Replacements in an antibody Fv modelled against long-chain acyl-CoA synthetase

The target is a eumetazoan long-chain acyl-CoA synthetase, possibly a single domain of it: MVHQVYVHGDSKKSCLIAVVVPELHPVEQWADKNGVQGDMESFCTNEKVKKTILDQMIAEGKKEQLKSFEQVKAITLIPEIFTVENGLLTPTLKFKRPALKIRFKQTFEDLYSTVPE

The starting Fv, with VH and VL each numbered sequentially: VH: EVQLQESGPSLVKPSQTLSLTCSVTGDSITRGYWSWIRKFPGNKLEYMGYISKKGRTYYHPSLKSRISITRDTSKNQYYLQLNSVTTEDTATYYCASRNLYVWGAGTTVTVSS VL: DIVLTQSPATLSVTPGDSVSLSCRASQSLIIFLHWYQQKSHESPRLLIKYASVLESGIPSRFSGSGSGTDFTLSINSVETEDFGMYFCQQAKDNLLTFGGGTKLEIK

The two are predicted to dock like this:
């Protein structure tokens, strides 16, 4: 259900957070089975979709035996992909971390505020 | 290129039903989500609701008892019905894609006795 | 409902001035805020999506910034065609809501 993921960490925090771009077709299939209506924009703000994706990410982390500080504990879904054209990827398709930190600065602060610790 | 155009009466009497049509060209209404928005005198915009690509609806909670959004896929049109109108329903009515990226030209409806 | 408060209500400028329009939300929108321009006798036109992404065909003098609850639309060197109403709109909730608008007018 995930197309792209930018994982963010803060050395002062005990866990990771992420910005996730969902994959439309798998999310639509899930939504049909679960009686959820929407388009990609509304799916990215739907709490059931977010919880489903986060639970899958946490389950994969547990299968890899990640410690708590290595696990993603909160996510934000966005519908816009990361590209060279929108300035979030380098020409070699790597994340431009400074640009992503600026783009999502408040989002990362908000996400960490929701993690119980 | 998707285009939307509203049509319907410009004057409706209080207690009657307001009925508007949105004609969509450039895409099938079964491939998108389609909405109605209104702009009151004084520039206040209100999102009224939408119809999904599968024909399911979402309505603004304050309108839910009076609103109906339907469609006719063979005509590539969708419709607004607003029952029991009052002068407070006087507005310019727009059809638009649900994400509000594409808007119709708008049609002004006055509710007056 | 998510309430959007736009300020100022009216902004009077001379062409060539640079301006900033504010939109404040009653709760965090993350980046789910869009900006629209509406000129007299026209329908709204999308300018900025997701707080800062310029829509195709919109002049580069327009830019957007902010996240969470505080958002800004900036116009660098206002042109005569830019006068009109500007609205912010949130897409965080299924019930979409709009700000009250800022009128940009010639001084």

All structures and outcomes here are computational predictions, and none has been checked by experiment.

1. VL p.Ser52Asn leaves predicted binding essentially unchanged. In CDR-L2, the serine hydrogen-bonds to Arg103 on a target helix. Asparagine keeps that bond and also rests against the arginine, but trading one small polar side chain for another seems to add little. The starting design remains the parent.

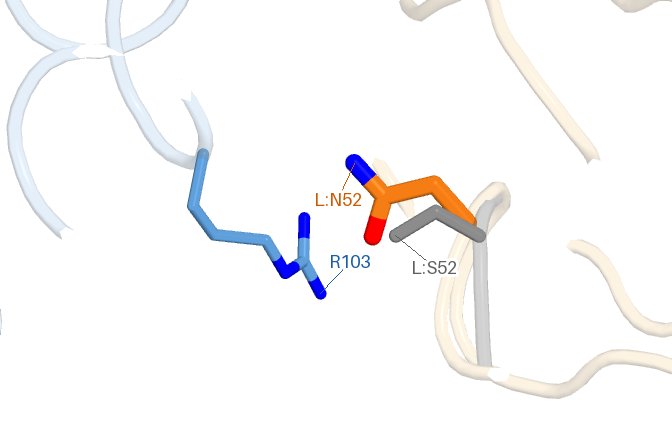
VL p.Ser52Asn beside target Arg103, with the old side chain in gray, the new one in orange and target residues in blue. Only one of the repeated predictions is pictured each time, with dashes for its possible hydrogen bonds; only those that persist from model to model count as bonds in the text.

2. VH p.Thr57Ile + VL p.Ile30Thr is computed to be unfavorable. VH Thr57, in CDR-H2, only grazes target Gln37, whereas VL Ile30, in CDR-L1, lies against target Thr76 and Thr107. The mutant cannot be placed reliably, so its contacts are unknown. A smaller, more polar residue at VL 30 may cover those threonines less well, though either replacement could be responsible. Neither is kept.

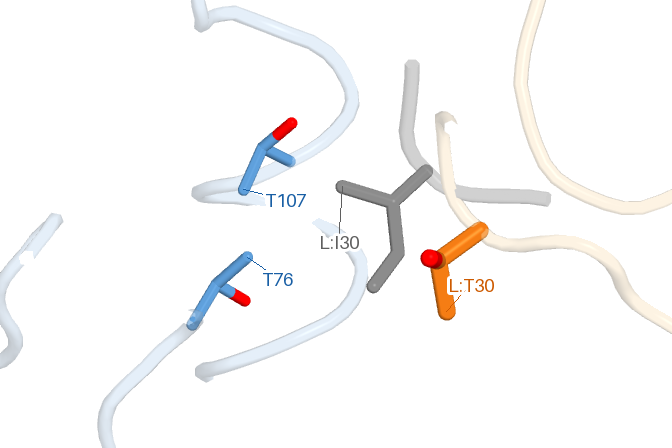
VL p.Ile30Thr with target Thr76 and Thr107.

3. With VL p.Ile30Asn + VL p.Ala91Ser, the modelled interface deteriorates sharply. In the parent, VL Ile30 covers target Thr76 and Thr107, and VL Ala91 in CDR-L3 sits against target Glu41. No trustworthy binding geometry emerges for the mutant. Both replacements put polar groups where nonpolar ones made contact, a plausible cost that cannot be assigned to either alone. The parent stays.

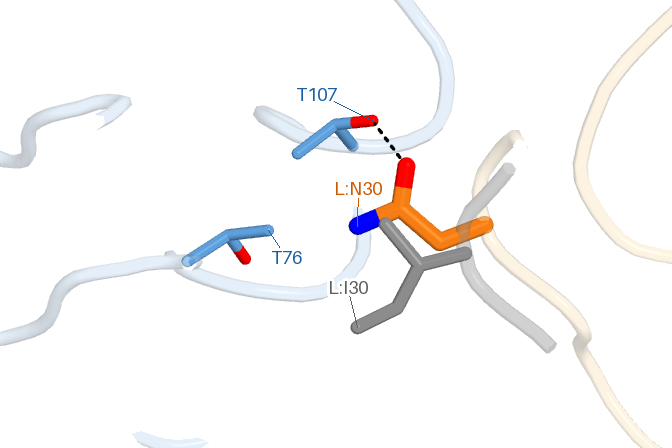
VL p.Ile30Asn near target Thr76 and Thr107.

4. VH p.Tyr33Asn is predicted to strengthen binding. The CDR-H1 tyrosine hydrogen-bonds to the backbone of target Gly38 and leans on Gly38 and Asp39. Asparagine gives up the packing but preserves the bond, while VH Ser52 gains packing against target Gln37. The ring is evidently dispensable, and a compact polar group may let this target loop settle closer to CDR-H2. This mutant becomes the parent.

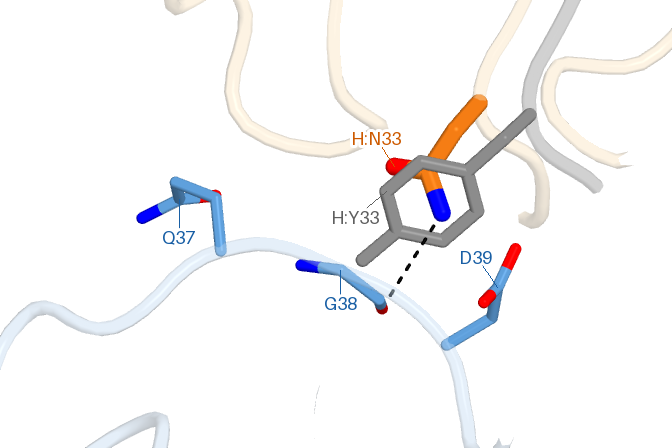
VH p.Tyr33Asn at the target loop of Gln37, Gly38 and Asp39.

5. VH p.Ser52Glu is predicted to weaken binding. The serine in CDR-H2 both touches target Gln37 and hydrogen-bonds to it. Glutamate still touches Gln37 but bonds to the backbone of target Gly38 instead, and VH Asn33 loses its own bond to that backbone. The longer side chain appears to disrupt its neighbor, and its negative charge may suit this acidic region poorly. Serine is retained.

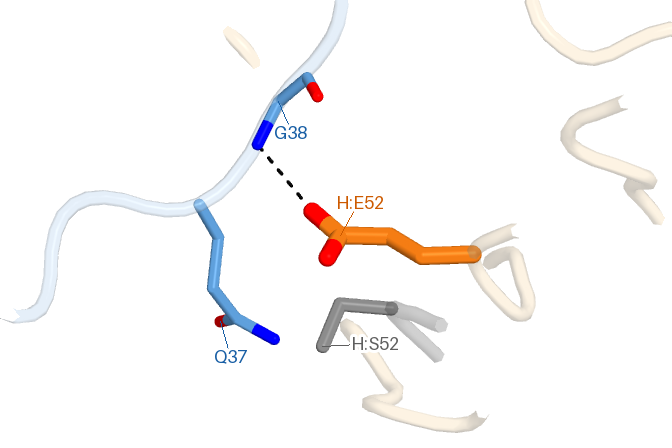
VH p.Ser52Glu with target Gln37 and Gly38.

6. VL p.Ile31Leu + VL p.Ala91Ser is computed to be strongly unfavorable. VL Ile31, in CDR-L1, nestles against target Ile78 and Phe104, and VL Ala91 against target Glu41. The mutant has no dependable placement. Leucine is similarly hydrophobic but branches differently, so shape may matter. However, VL p.Ala91Ser was also in mutant 3 and could account for both results. The pair is dropped.

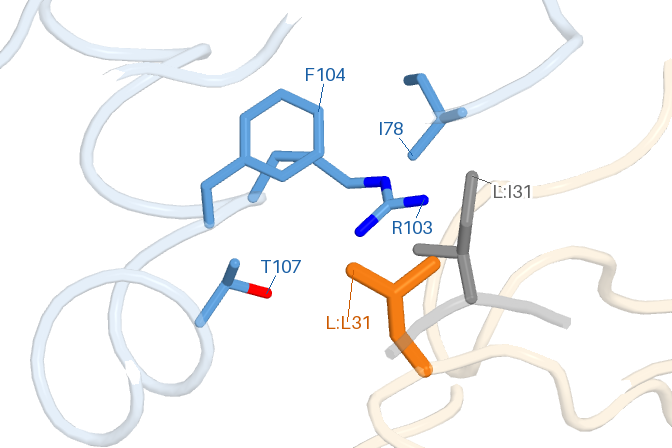
VL p.Ile31Leu among target Ile78, Arg103, Phe104 and Thr107.

7. The mutant VL p.Ile31Ser + VL p.Phe32Arg is predicted to weaken binding severely. These CDR-L1 neighbors form a hydrophobic patch in the parent, with VL Ile31 on target Ile78 and Phe104, and VL Phe32 on target Cys44, Thr45 and Pro79. The mutant's position on the target is uncertain. Serine offers little nonpolar surface and arginine is costly to bury, so either could undo the packing. The parent is unchanged.

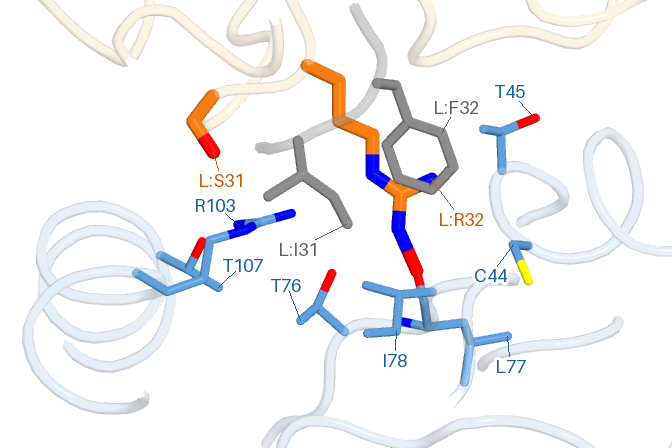
VL p.Ile31Ser + VL p.Phe32Arg with target Cys44, Thr45, Thr76, Leu77, Ile78, Arg103 and Thr107.

8. VH p.Tyr50His is computed to be roughly neutral. This CDR-H2 tyrosine merely brushes target Gln37, and histidine makes no consistent contact with the target. There was probably little to lose by shrinking the ring. With no clear gain, tyrosine stays.

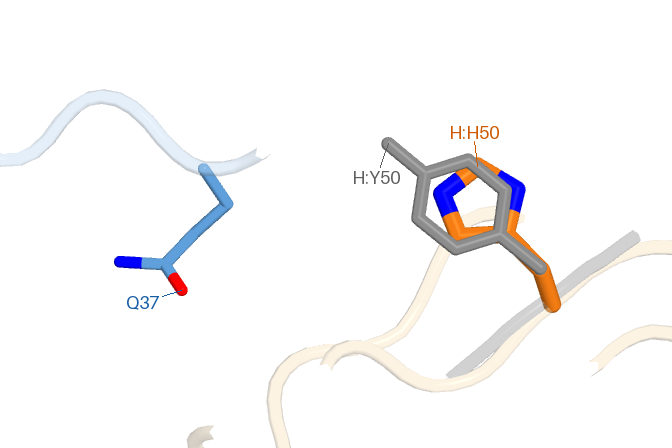
VH p.Tyr50His near target Gln37.

9. The modelled interface deteriorates greatly with VH p.Tyr50Val + VL p.Phe32Asp, and no credible complex is obtained. VH Tyr50 has only its faint contact with target Gln37, while VL Phe32 lies on target Cys44, Thr45 and Pro79. Aspartate is the likelier cause, since it removes the ring and brings negative charge near target Glu41. Still, valine is not tested alone, and tolerating histidine need not mean tolerating valine. Both are discarded.

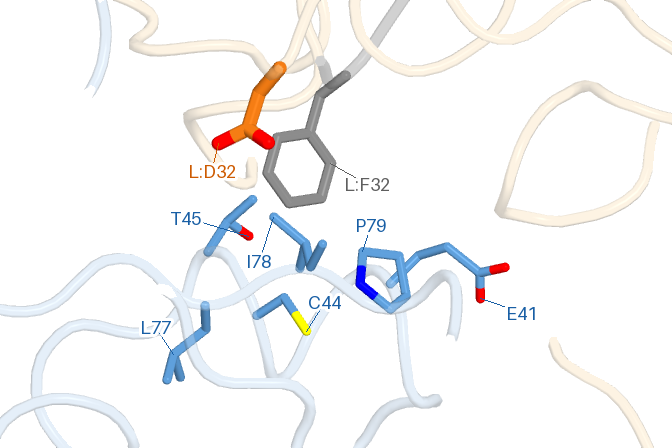
VL p.Phe32Asp with target Glu41, Cys44, Thr45, Leu77, Ile78 and Pro79.

10. With VH p.Arg56Lys + VL p.Ser52Tyr, the modelled interface improves. In CDR-H2, lysine rests on target Gln37 just as arginine did. At VL 52, serine's hydrogen bond to target Arg103 gives way to packing by tyrosine. Aromatic rings pair well with arginine's flat charged end and its aliphatic stem, which could explain the gain, but this mutant does not separate the replacements. Both enter the new parent.

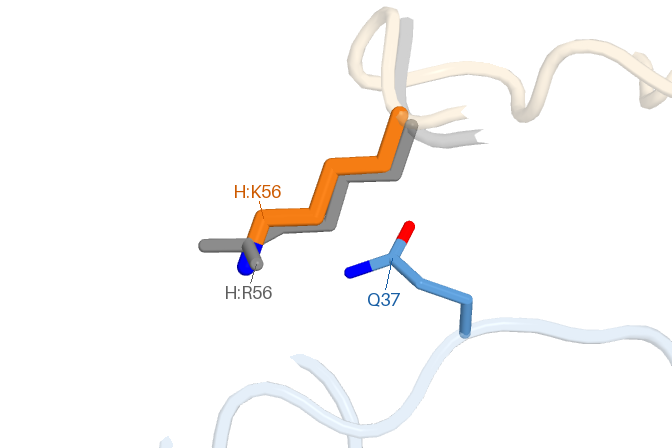
VH p.Arg56Lys beside target Gln37.

11. VH p.Lys54Arg makes no appreciable difference to predicted binding. In this parent, the CDR-H2 lysine is only loosely in touch with target Asp32 and Gln37. Arginine forms a salt bridge with Asp32, and VH Arg98 gains packing on target Asp39. Lysine made the same bridge in the starting design, so either basic residue seems adequate. Lysine stays.

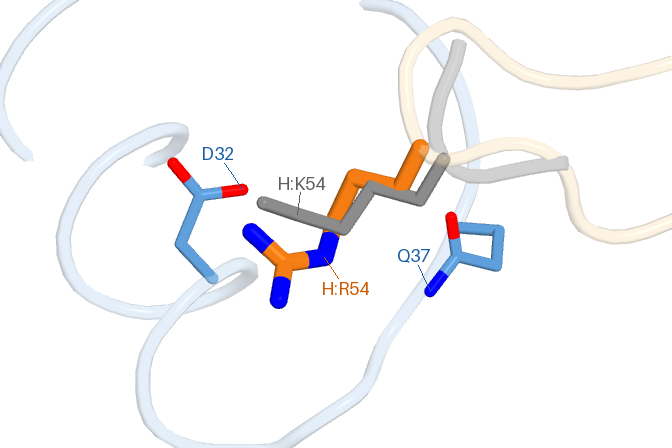
VH p.Lys54Arg with target Asp32 and Gln37.

12. VL p.His34Asn is computed to be unfavorable. The CDR-L1 histidine hydrogen-bonds to target Glu41, whereas the shorter asparagine has no stable target contact. VH Asn99 now bonds to and touches Glu41, but the glutamate loses its salt bridge with VH Arg98 and its packing with VL Ala91. Histidine seems to hold Glu41 where both chains can engage it, and it is kept.

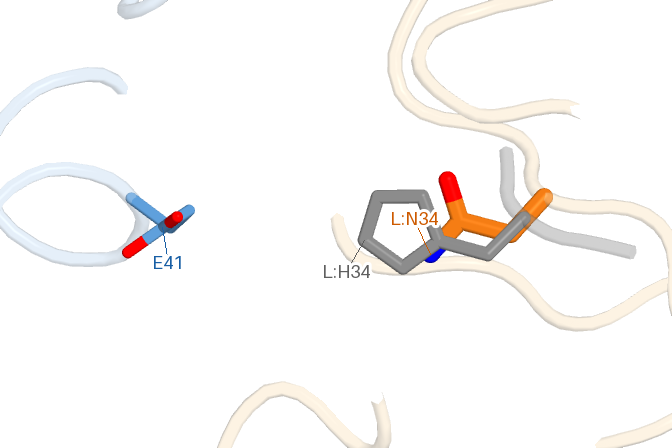
VL p.His34Asn next to target Glu41.

13. VL p.Tyr52Asn + VL p.Asn94Gln is predicted to weaken binding. At VL 52, ring packing on target Arg103 reverts to a hydrogen bond. In CDR-L3, VL Asn94 hardly reaches target Ser42, and glutamine finds no lasting contact. Since asparagine matched serine in mutant 1, the result fits a preference for a ring at VL 52, although the glutamine may contribute. The parent stands.

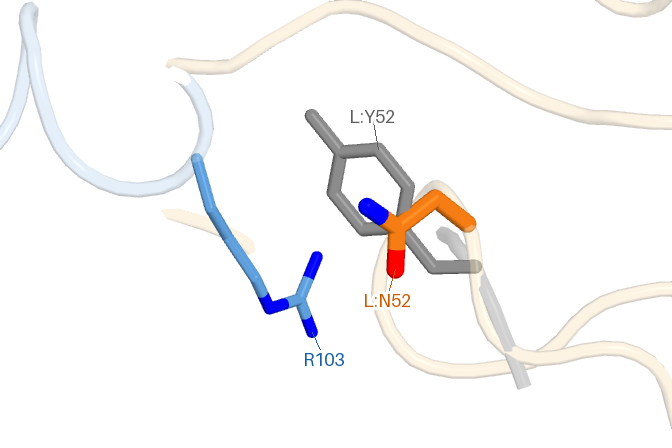
VL p.Tyr52Asn beside target Arg103.

14. VL p.Tyr52Phe is computed to be favorable. Tyrosine lies against target Arg103, and phenylalanine keeps that contact while also reaching target Ile81 and Leu88. VL Val53 gains packing on target Ile81 and Asn86, though VL Tyr50 loses contact with target Glu80. Removing the hydroxyl probably lets the ring settle among the nonpolar loop residues without burying a polar group. This mutant is the new parent.

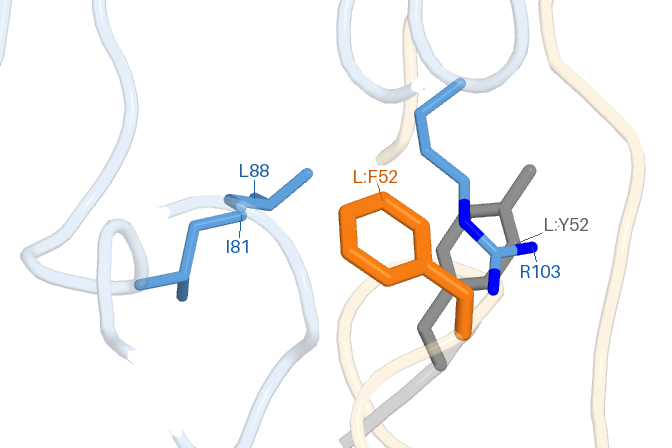
VL p.Tyr52Phe with target Ile81, Leu88 and Arg103.

15. On making VL p.Phe32Ile, the modelled interface deteriorates drastically. Phenylalanine spans target Cys44, Thr45 and Pro79, while isoleucine only skims target Glu41 and Thr45. The effect spreads: VH Asn33 loses its bond to target Gly38, and VH Ser52 lets go of target Gln37. New packing by VH Arg98 on target Asp39 and VL Lys92 on target Thr45 does not compensate. Hydrophobicity alone seems insufficient here, and the ring's size and flatness may set how the whole Fv sits. Phenylalanine is retained.

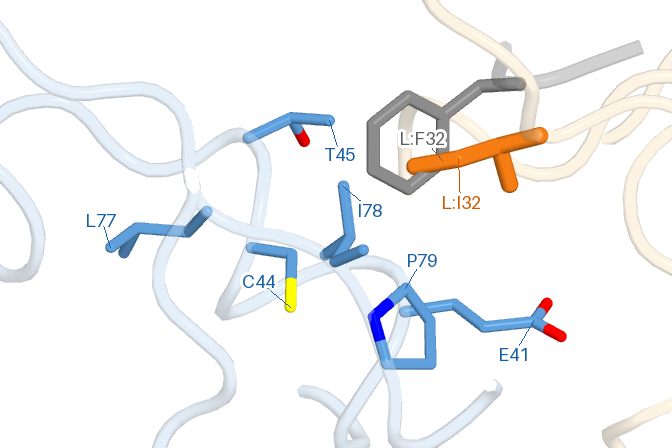
VL p.Phe32Ile with target Glu41, Cys44, Thr45, Leu77, Ile78 and Pro79.

The best design overall is mutant 14, which differs from the start by VH p.Tyr33Asn + VH p.Arg56Lys + VL p.Ser52Phe. Its interface is confidently modelled, and it is predicted to bind far more strongly than the starting Fv.

Its sequence is: VH: EVQLQESGPSLVKPSQTLSLTCSVTGDSITRGNWSWIRKFPGNKLEYMGYISKKGKTYYHPSLKSRISITRDTSKNQYYLQLNSVTTEDTATYYCASRNLYVWGAGTTVTVSS VL: DIVLTQSPATLSVTPGDSVSLSCRASQSLIIFLHWYQQKSHESPRLLIKYAFVLESGIPSRFSGSGSGTDFTLSINSVETEDFGMYFCQQAKDNLLTFGGGTKLEIK

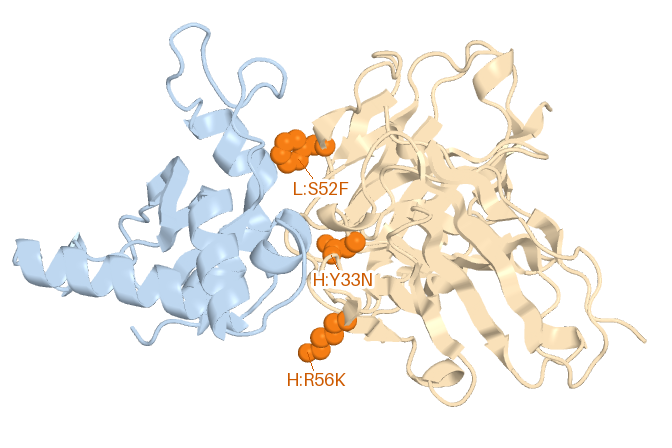
The final complex, with the target in pale blue, the Fv in pale orange and side chains that differ from the start as orange spheres.

Against this target, the predictions favor a nonpolar VL surface with aromatic rings at positions 32 and 52. VL Phe32 covers target Cys44, Thr45 and Pro79, and VL Phe52 joins Val53 against the target patch of Ile81, Asn86, Leu88 and Arg103. VL Ile30 and Ile31 lie across target Thr76, Ile78, Phe104 and Thr107. Keeping them and VL Ala91 looks prudent, although each was replaced only in combination.

The acidic part of the target favors hydrogen-bond donors and positive charge. VL His34 and Tyr50 bond to target Glu41, and VH Arg98 forms salt bridges with it and with target Asp39. VH Lys53 and Lys54 pair with target Glu28 and Asp32, with arginine doing about as well at VH 54. At the target's Gln37 and Gly38, the models prefer compact polar residues, namely VH Asn33 and Ser52.

The predictions argue against giving up the ring at VL 32, even for isoleucine, against making the CDR-L1 hydrophobic patch polar or charged, and against asparagine at VL 34 or glutamate at VH 52. They also give little reason to add a contact for its own sake, since what counts appears to be how well it fits with the contacts around it.